Client: My target is a cystatin domain-containing protein from Spirodela intermedia: MRTQLPSILLLLAVLSAVAFQSHATKGYPTPGWNRIKKVEDYHVQSIARFAVAEHNRQTGDKLEYVRIYRGYVDGQYYRLFIQATDQVKARKYEAVVFEKLWDKVRELVYFRSSS

My starting antibody Fv is: VH: EVQLQQSGPELVKPGASVKMSCKASGYSKKYQFAHWVKQKPGQGLEWIGYILPGIDLIKYNEKFKGKATLTSDKSSSTAYMELSSLTSEDSAVYYCARGNNFDYWGQGTLVTVSA VL: DIVMTQSPATLSVTPGDRVSLSCRASQSILKSLHWYRQKSHESPRLLIKYASTLMSGIPSRFSGSGSGSDFTLSINSVEPEDVGVYYCQNQYDDPPTFGSGTKLEIK

The predicted pose of the binder on its target:
């Protein structure tokens, strides 16, 4: 049987554990960017989708998210290398997203073509 | 209102180095990025690089790698640029611009390299 | 690097004229194009971001259009305070690159 804990607290605990695991990389912890081992992680994917959607909202572009091929995390910052399509051609982009998970704040800091 | 104050003009000899500053006031998240831009007298604008204070995210225009070094002090909202091995080609006004889209510009720092 | 080509280099006009400044990118930059004005002895000022979004405090006589590789800045009725050099800028990729500028002056 599932616990009687509030669904919000359970969800936040799961999200925190997943986010921590996604931030971790091999070797010694160092300041700076740490490689994301599992970019398929639902939280990391949601960050990439947010980056594309927010870019579209700001610019009027109609990019569609395709995938992440590499990602890094530094504290509350995600640096994702993604593919997105403009309905003609899929292109590579670099996105930096700030996230304060507890406050449910996300901000697109940077979105540039990386090819 | 956001205000950017750059350090004063510099008159320097060839081979020397100069370090200039760009202090932001107004306490806004909009000043996370610090871009640096060169403008030679009577000429156009050339991007040098950016730094995102507080994290390890620095990018340089390849043309300025080895010439410019970007640093920051997040506690004082100040970004710095050091130019090394100065020549007459480095004589210019150097602007800082804050915000992702170069939203706010400082007054510029005039650097004159004279024998 | 993406080359930004502006035309004309100089535009001499009479107050009240409608003007259009052209900016072309060497490849598609979608809508990642910004416009700046630099008045004499001043720093540049962001007028329009992402081809068509007018910045707060910029008069409504200014507008921008275009997507892909061809962009236009329009001033519906030029005023004497509009004199200066206008730059377009690519921010689609790194490095961000600026056009050579269009100087707007009054006859």
């Amino acid at each position: 049987m599932r616990t009687q804990l509030p669904s919000i607290l359970l969800l936040l605990a799961v999200l925190s554990a997943v986010a921590f695991q996604s931030h971790a990389t091999k070797g010694y912890p160092t300041p700076g960017w740490n490689r994301i081992k599992k970019v398929e992680d639902y939280h990391v994917q949601s960050i990439a989708r947010f980056a594309v959607a927010e870019h579209n909202r700001q610019t009027g572009d109609k990019l569609e998210y395709v995938r992440i091929y590499r990602g890094y995390v530094d504290g509350q910052y995600y640096r994702l290398f993604i593919q997105a399509t403009d309905q003609v051609k899929a292109r590579k982009y670099e996105a930096v997203v700030f996230e304060k998970l507890w406050d449910k704040v996300r901000e697109l800091v940077y979105f540039r073509s990386s090819s | 209102e956001v205000q950017l104050q750059q350090s004063g003009p510099e008159l320097v000899k060839p081979g020397a180095s100069v370090k200039m500053s760009c202090k932001a006031s107004g306490y806004s998240k909009k000043y996370q990025f610090a871009h640096w831009v060169k403008q030679k007298p009577g000429q156009g604008l050339e991007w040098i690089g950016y730094i995102l204070p507080g994290i390890d995210l620095i990018k340089y225009n390849e043309k300025f790698k080895g010439k410019a070094t970007l640093t920051s002090d997040k506690s004082s909202s100040t970004a710095y640029m050091e130019l090394s091995s100065l020549t007459s080609e480095d004589s210019a006004v150097y602007y800082c611009a804050r915000g992702n889209n170069f939203d706010y510009w400082g007054q510029g720092t005039l650097v004159t390299v004279s024998a | 690097d993406i080359v930004m080509t502006q035309s004309p280099a100089t535009l001499s006009v009479t107050p009240g004229d409608r003007v259009s400044l052209s900016c072309r990118a060497s490849q598609s930059i979608l809508k990642s194009l910004h416009w700046y004005r630099q008045k004499s002895h001043e720093s540049p000022r962001l007028l329009i971001k992402y081809a068509s979004t007018l910045m707060s405090g910029i008069p409504s006589r200014f507008s921008g259009s275009g997507s892909g590789s061809d962009f236009t800045l329009s001033i519906n009725s030029v005023e004497p305070e509009d004199v200066g050099v206008y730059y377009c800028q690519n921010q689609y990729d790194d490095p961000p690159t600026f056009g050579s500028g269009t100087k707007l002056e009054i006859k």

How does it sit?

Consultant: Every structure and binding effect here is computed, not measured. Numbering is sequential along each chain. The heavy chain covers target W33, Y77, V109 and Y110. Light CDR3 meets target strand residues Y93, Y110, R112 and S113, while the other light loops rest on target Q58 through D61.

Client: Does heavy H35→Q + light Y92→W improve binding? H35 grazes target R112. Y92 lies against target Y93 and S113, hydrogen-bonding to Y93 and pairing backbones with S113.

Consultant: No, a large predicted regression, with no reliable pose. Tryptophan may be too bulky, but either edit could be responsible.

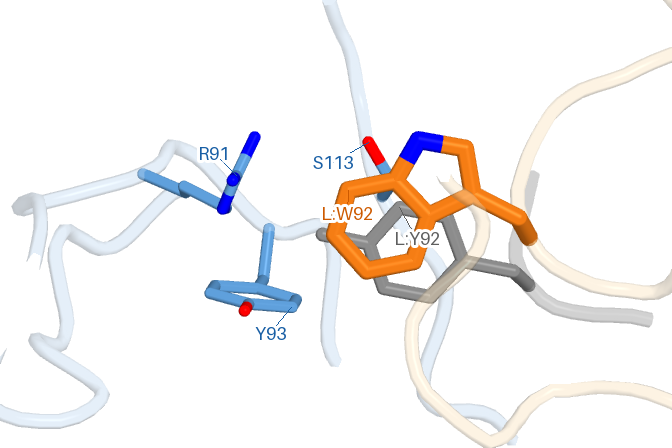
Light Y92→W beside target R91, Y93 and S113, with the old side chain gray, the new orange and the target blue. These views use one predicted model apiece and draw its polar contacts as dashes; the description keeps to bonds found in a majority of the models.

Client: Is binding lost with light Y92→G alone?

Consultant: Yes, predicted binding declines sharply, and the mutant has no convincing placement. Glycine can still form backbone hydrogen bonds, so the missing side chain or added flexibility probably matters.

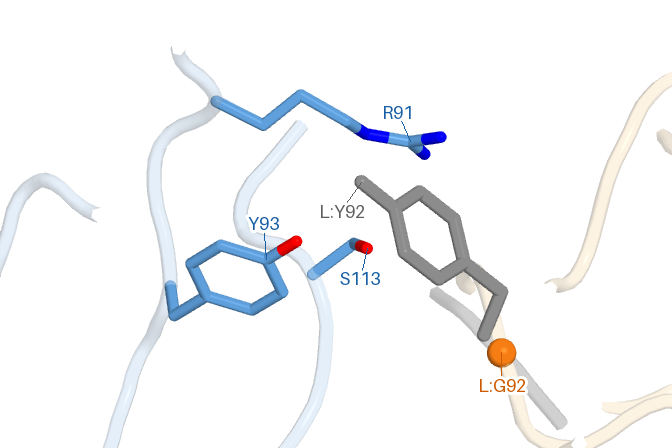
Light Y92→G beside target R91, Y93 and S113.

Client: What affinity change is expected for light Y50→Q + Y92→F? Light Y50 rests on target Q58 and T59.

Consultant: A predicted decrease. Q50 keeps only T59, and light K31 leaves target G60. F92 retains its packing and backbone bond and adds target R91, but lacks the hydrogen bond to Y93. Either edit's losses could explain it.

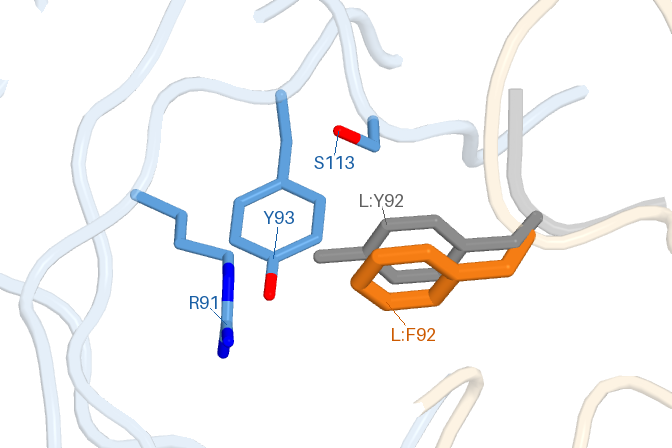
Light Y92→F beside target R91, Y93 and S113.

Client: Is heavy L52→Q a downgrade? L52 only brushes target V109.

Consultant: Yes, a severe predicted downgrade, without a dependable pose. So slight a contact doesn't explain that; perhaps leucine supports its loop.

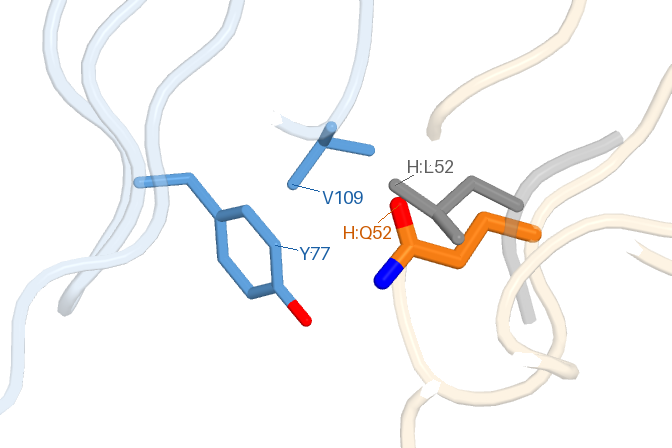
Heavy L52→Q overlaid on the earlier pose, near target Y77 and V109.

Client: Would light L30→I + K31→N mature affinity? They touch target D61 and G60, respectively.

Consultant: No, it erodes modelled affinity. The antibody sits differently, with I30 on target G60 and N31 against T59, backbone bonded to backbone. The original pair may fit this target loop better.

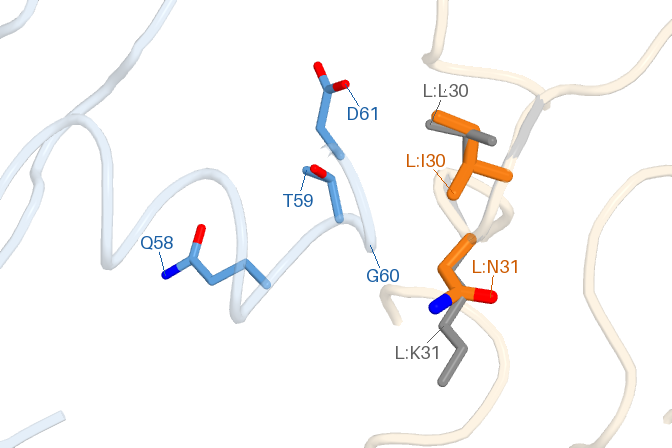
Light L30→I + K31→N overlaid near target Q58, T59, G60 and D61.

Client: Is heavy D56→N + light D94→Y an improvement? D56 has a backbone hydrogen bond with target W33; D94 hydrogen-bonds to target Y110 and salt-bridges R112.

Consultant: No, a major computed regression, leaving the pose uncertain. Tyrosine may crowd Y110 and R112, though the heavy edit could contribute.

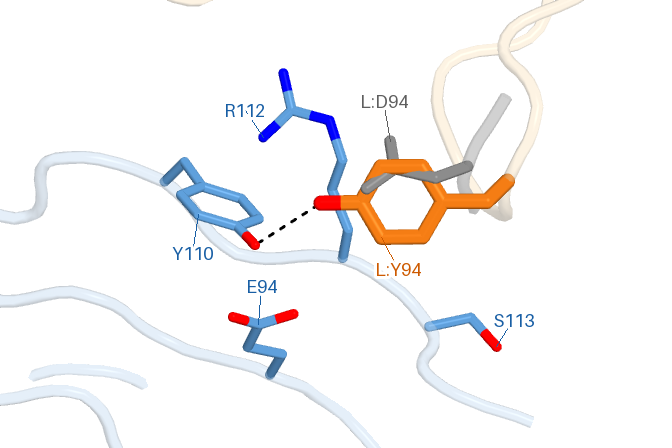
Light D94→Y beside target E94, Y110, R112 and S113.

Client: Is binding lost with heavy K29→Y + light Y92→V? K29 skims target E107, and Y92 holds Y93 and S113.

Consultant: Yes, predicted binding falls steeply, and no trustworthy pose emerges. Valine probably cannot replace the ring's packing, although this mutant doesn't isolate it.

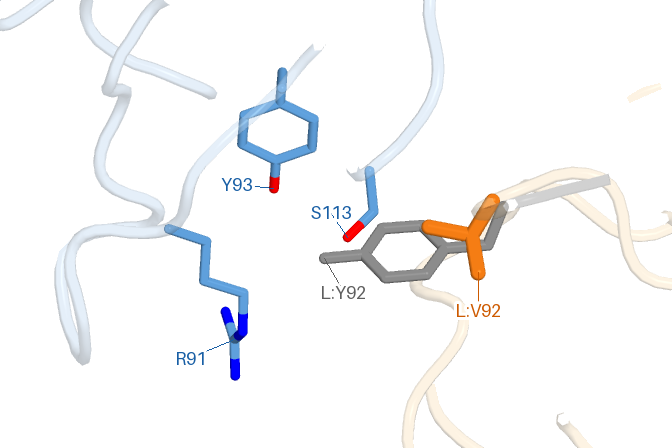
Light Y92→V overlaid on the earlier pose, near target R91, Y93 and S113.

Client: What is expected from light S32→R + Y92→R? S32 just reaches target H55.

Consultant: A decrease in predicted affinity. In an altered pose, R32 grazes target H55 and T59, while R92 finds no lasting partner. Losing the tyrosine's contacts is again a plausible cause.

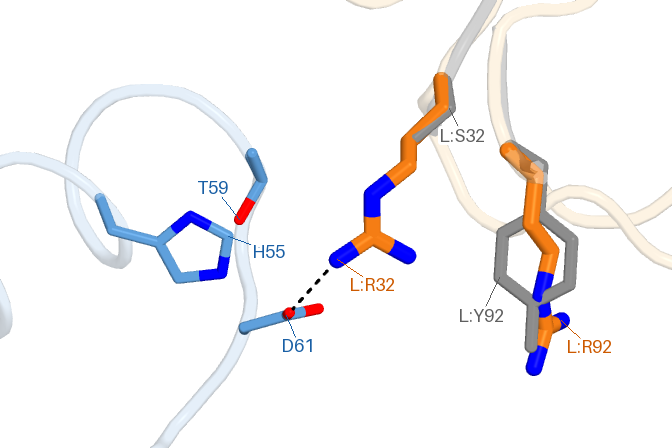
Light S32→R + Y92→R overlaid near target H55, T59 and D61.

Client: Should I consider light Y50→W, over target Q58 and T59, a downgrade?

Consultant: Yes, a large one in the predictions. Tryptophan touches both residues, but light K31 loses target G60. That hardly explains so big a drop; the larger ring may displace its neighbours.

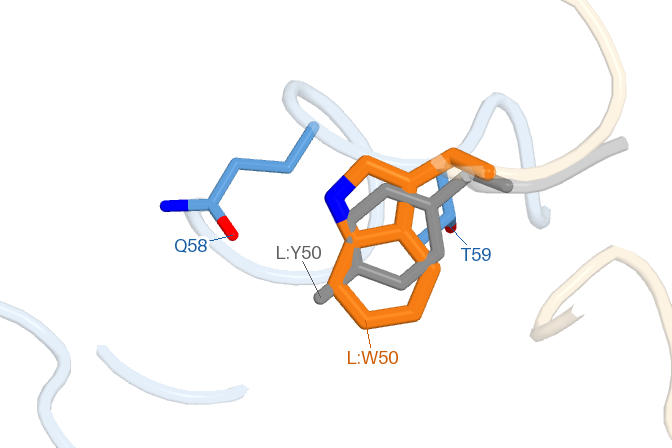
Light Y50→W beside target Q58 and T59.

Client: Would light D93→S be affinity-maturing? D93 sits against target S113.

Consultant: Yes, it matures predicted affinity and becomes the best design so far. Serine also touches S113, so contacts don't explain the gain. Possibly a neutral side chain is cheaper to shield from water than an unpaired carboxylate.

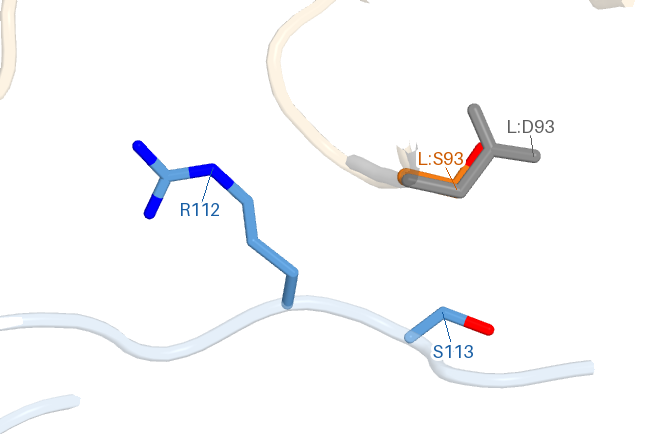
Light D93→S beside target R112 and S113.

Client: Does adding heavy Y31→R + light P96→L improve on that? Y31 contacts target Y77, V109 and E107, hydrogen-bonding to the last. P96 has no consistent contact.

Consultant: Yes, a predicted improvement, and both edits carry forward. R31 lies against target Y77 and F98 and salt-bridges E107, while L96 reaches target R112. The charge pairing, the added packing or both may help.

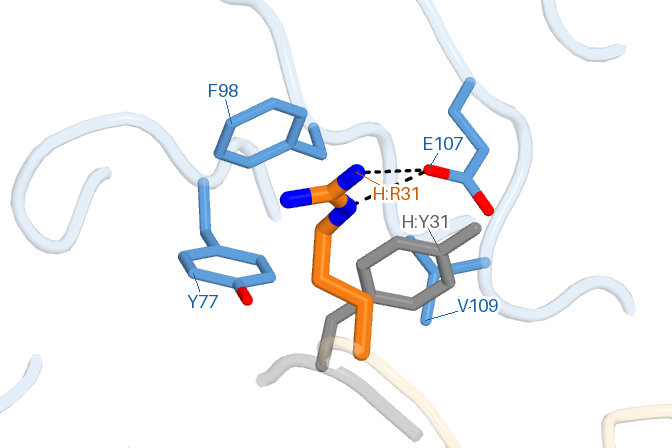
Heavy Y31→R beside target Y77, F98, E107 and V109.

Client: From there, is binding lost with heavy R31→Y + I55→D? I55 nestles against target W33 and Y77.

Consultant: Yes, modelled binding declines greatly. The pose shifts, neither new residue keeps a stable contact, and light Y92 loses target Y93. Since earlier designs tolerate heavy Y31, I suspect the charge placed against two aromatic rings.

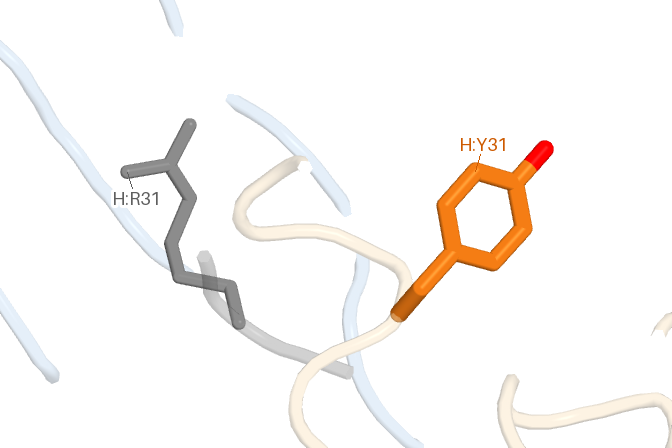
Heavy R31→Y in overlay, with no target residue near enough to draw.

Client: What change is expected for heavy K59→I? K59 salt-bridges target E94 but sits near the similarly charged target R79.

Consultant: A decrease in computed affinity. Isoleucine merely brushes R79. The salt bridge apparently outweighs any repulsion relieved.

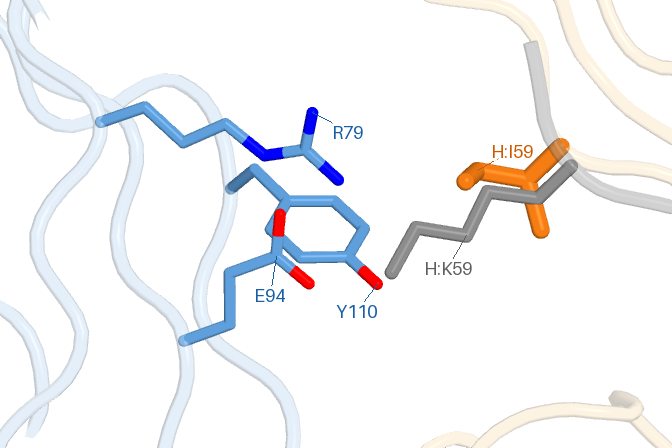
Heavy K59→I beside target R79, E94 and Y110.

Client: Is light T53→K + D94→N a downgrade from the best design so far? T53 has no regular partner, and D94 now just hydrogen-bonds to target Y110.

Consultant: No, a predicted upgrade, and both are kept. K53 reaches target Q58 and T59, and N94 preserves the Y110 bond. Heavy K30 takes over the target E107 salt bridge from heavy R31, which also leaves F98. Heavy L57 meets target R79, and heavy K59 is no longer close to that charge. The new packing or these rearrangements may help; neither edit earns sole credit.

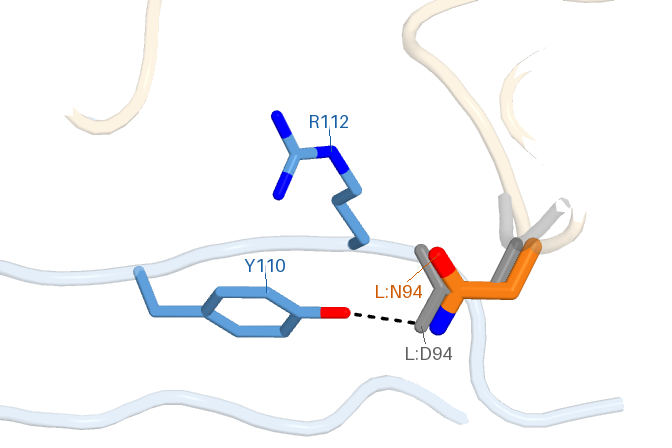
Light D94→N beside target Y110 and R112.

Client: Would light Q91→D + S93→N mature affinity? Q91 hydrogen-bonds to target R112, including through backbone, and S93 touches S113.

Consultant: No, it erodes predicted affinity. D91 salt-bridges R112, N93 still touches S113, and light K53 gains bonds to the target backbone at R57 and Q58. However, heavy N100 loses its Y110 packing and an R112 hydrogen bond. The neutral network around R112 may be worth more than a salt bridge.

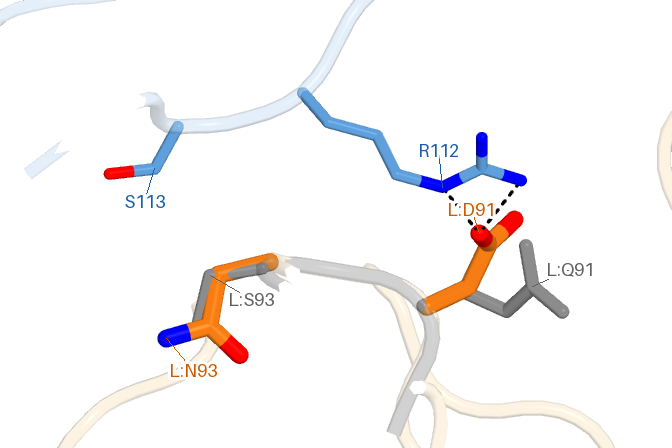
Light Q91→D + S93→N beside target R112 and S113.

Client: Which design is best overall?

Consultant: The one carrying heavy Y31→R and light T53→K + D93→S + D94→N + P96→L, predicted to bind far better than the start, with a confidently modelled interface: VH: EVQLQQSGPELVKPGASVKMSCKASGYSKKRQFAHWVKQKPGQGLEWIGYILPGIDLIKYNEKFKGKATLTSDKSSSTAYMELSSLTSEDSAVYYCARGNNFDYWGQGTLVTVSA VL: DIVMTQSPATLSVTPGDRVSLSCRASQSILKSLHWYRQKSHESPRLLIKYASKLMSGIPSRFSGSGSGSDFTLSINSVEPEDVGVYYCQNQYSNPLTFGSGTKLEIK

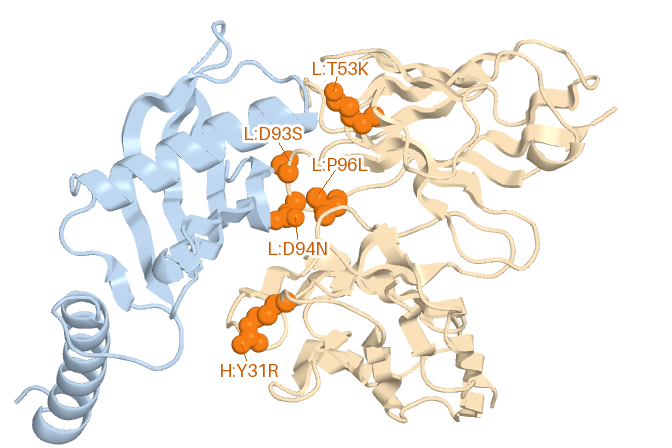
The final complex, with the target pale blue, the binder pale orange and changed side chains as orange spheres.

Client: What does this target want from a binder?

Consultant: The predictions favor surrounding target Y110 and R112 with aromatics at heavy 33 and 50, neutral amides at heavy 100 and light 91 and 94, and leucine at light 96. They favor tyrosine at light 92 against target Y93, small neutral serine at light 93, and light Y50 and K53 over target Q58 and T59. On the heavy chain, they prefer hydrophobic I55 against target W33 and Y77, leucine at 52, and positive side chains at 30, 31 and 59.

They disfavor glycine at light 92, tryptophan at light 50, glutamine at heavy 52 and isoleucine at heavy 59. Other replacements for light Y92, acids at heavy 55 or light 91, and bulk at light 94 also look unfavorable, though that evidence comes only from paired edits.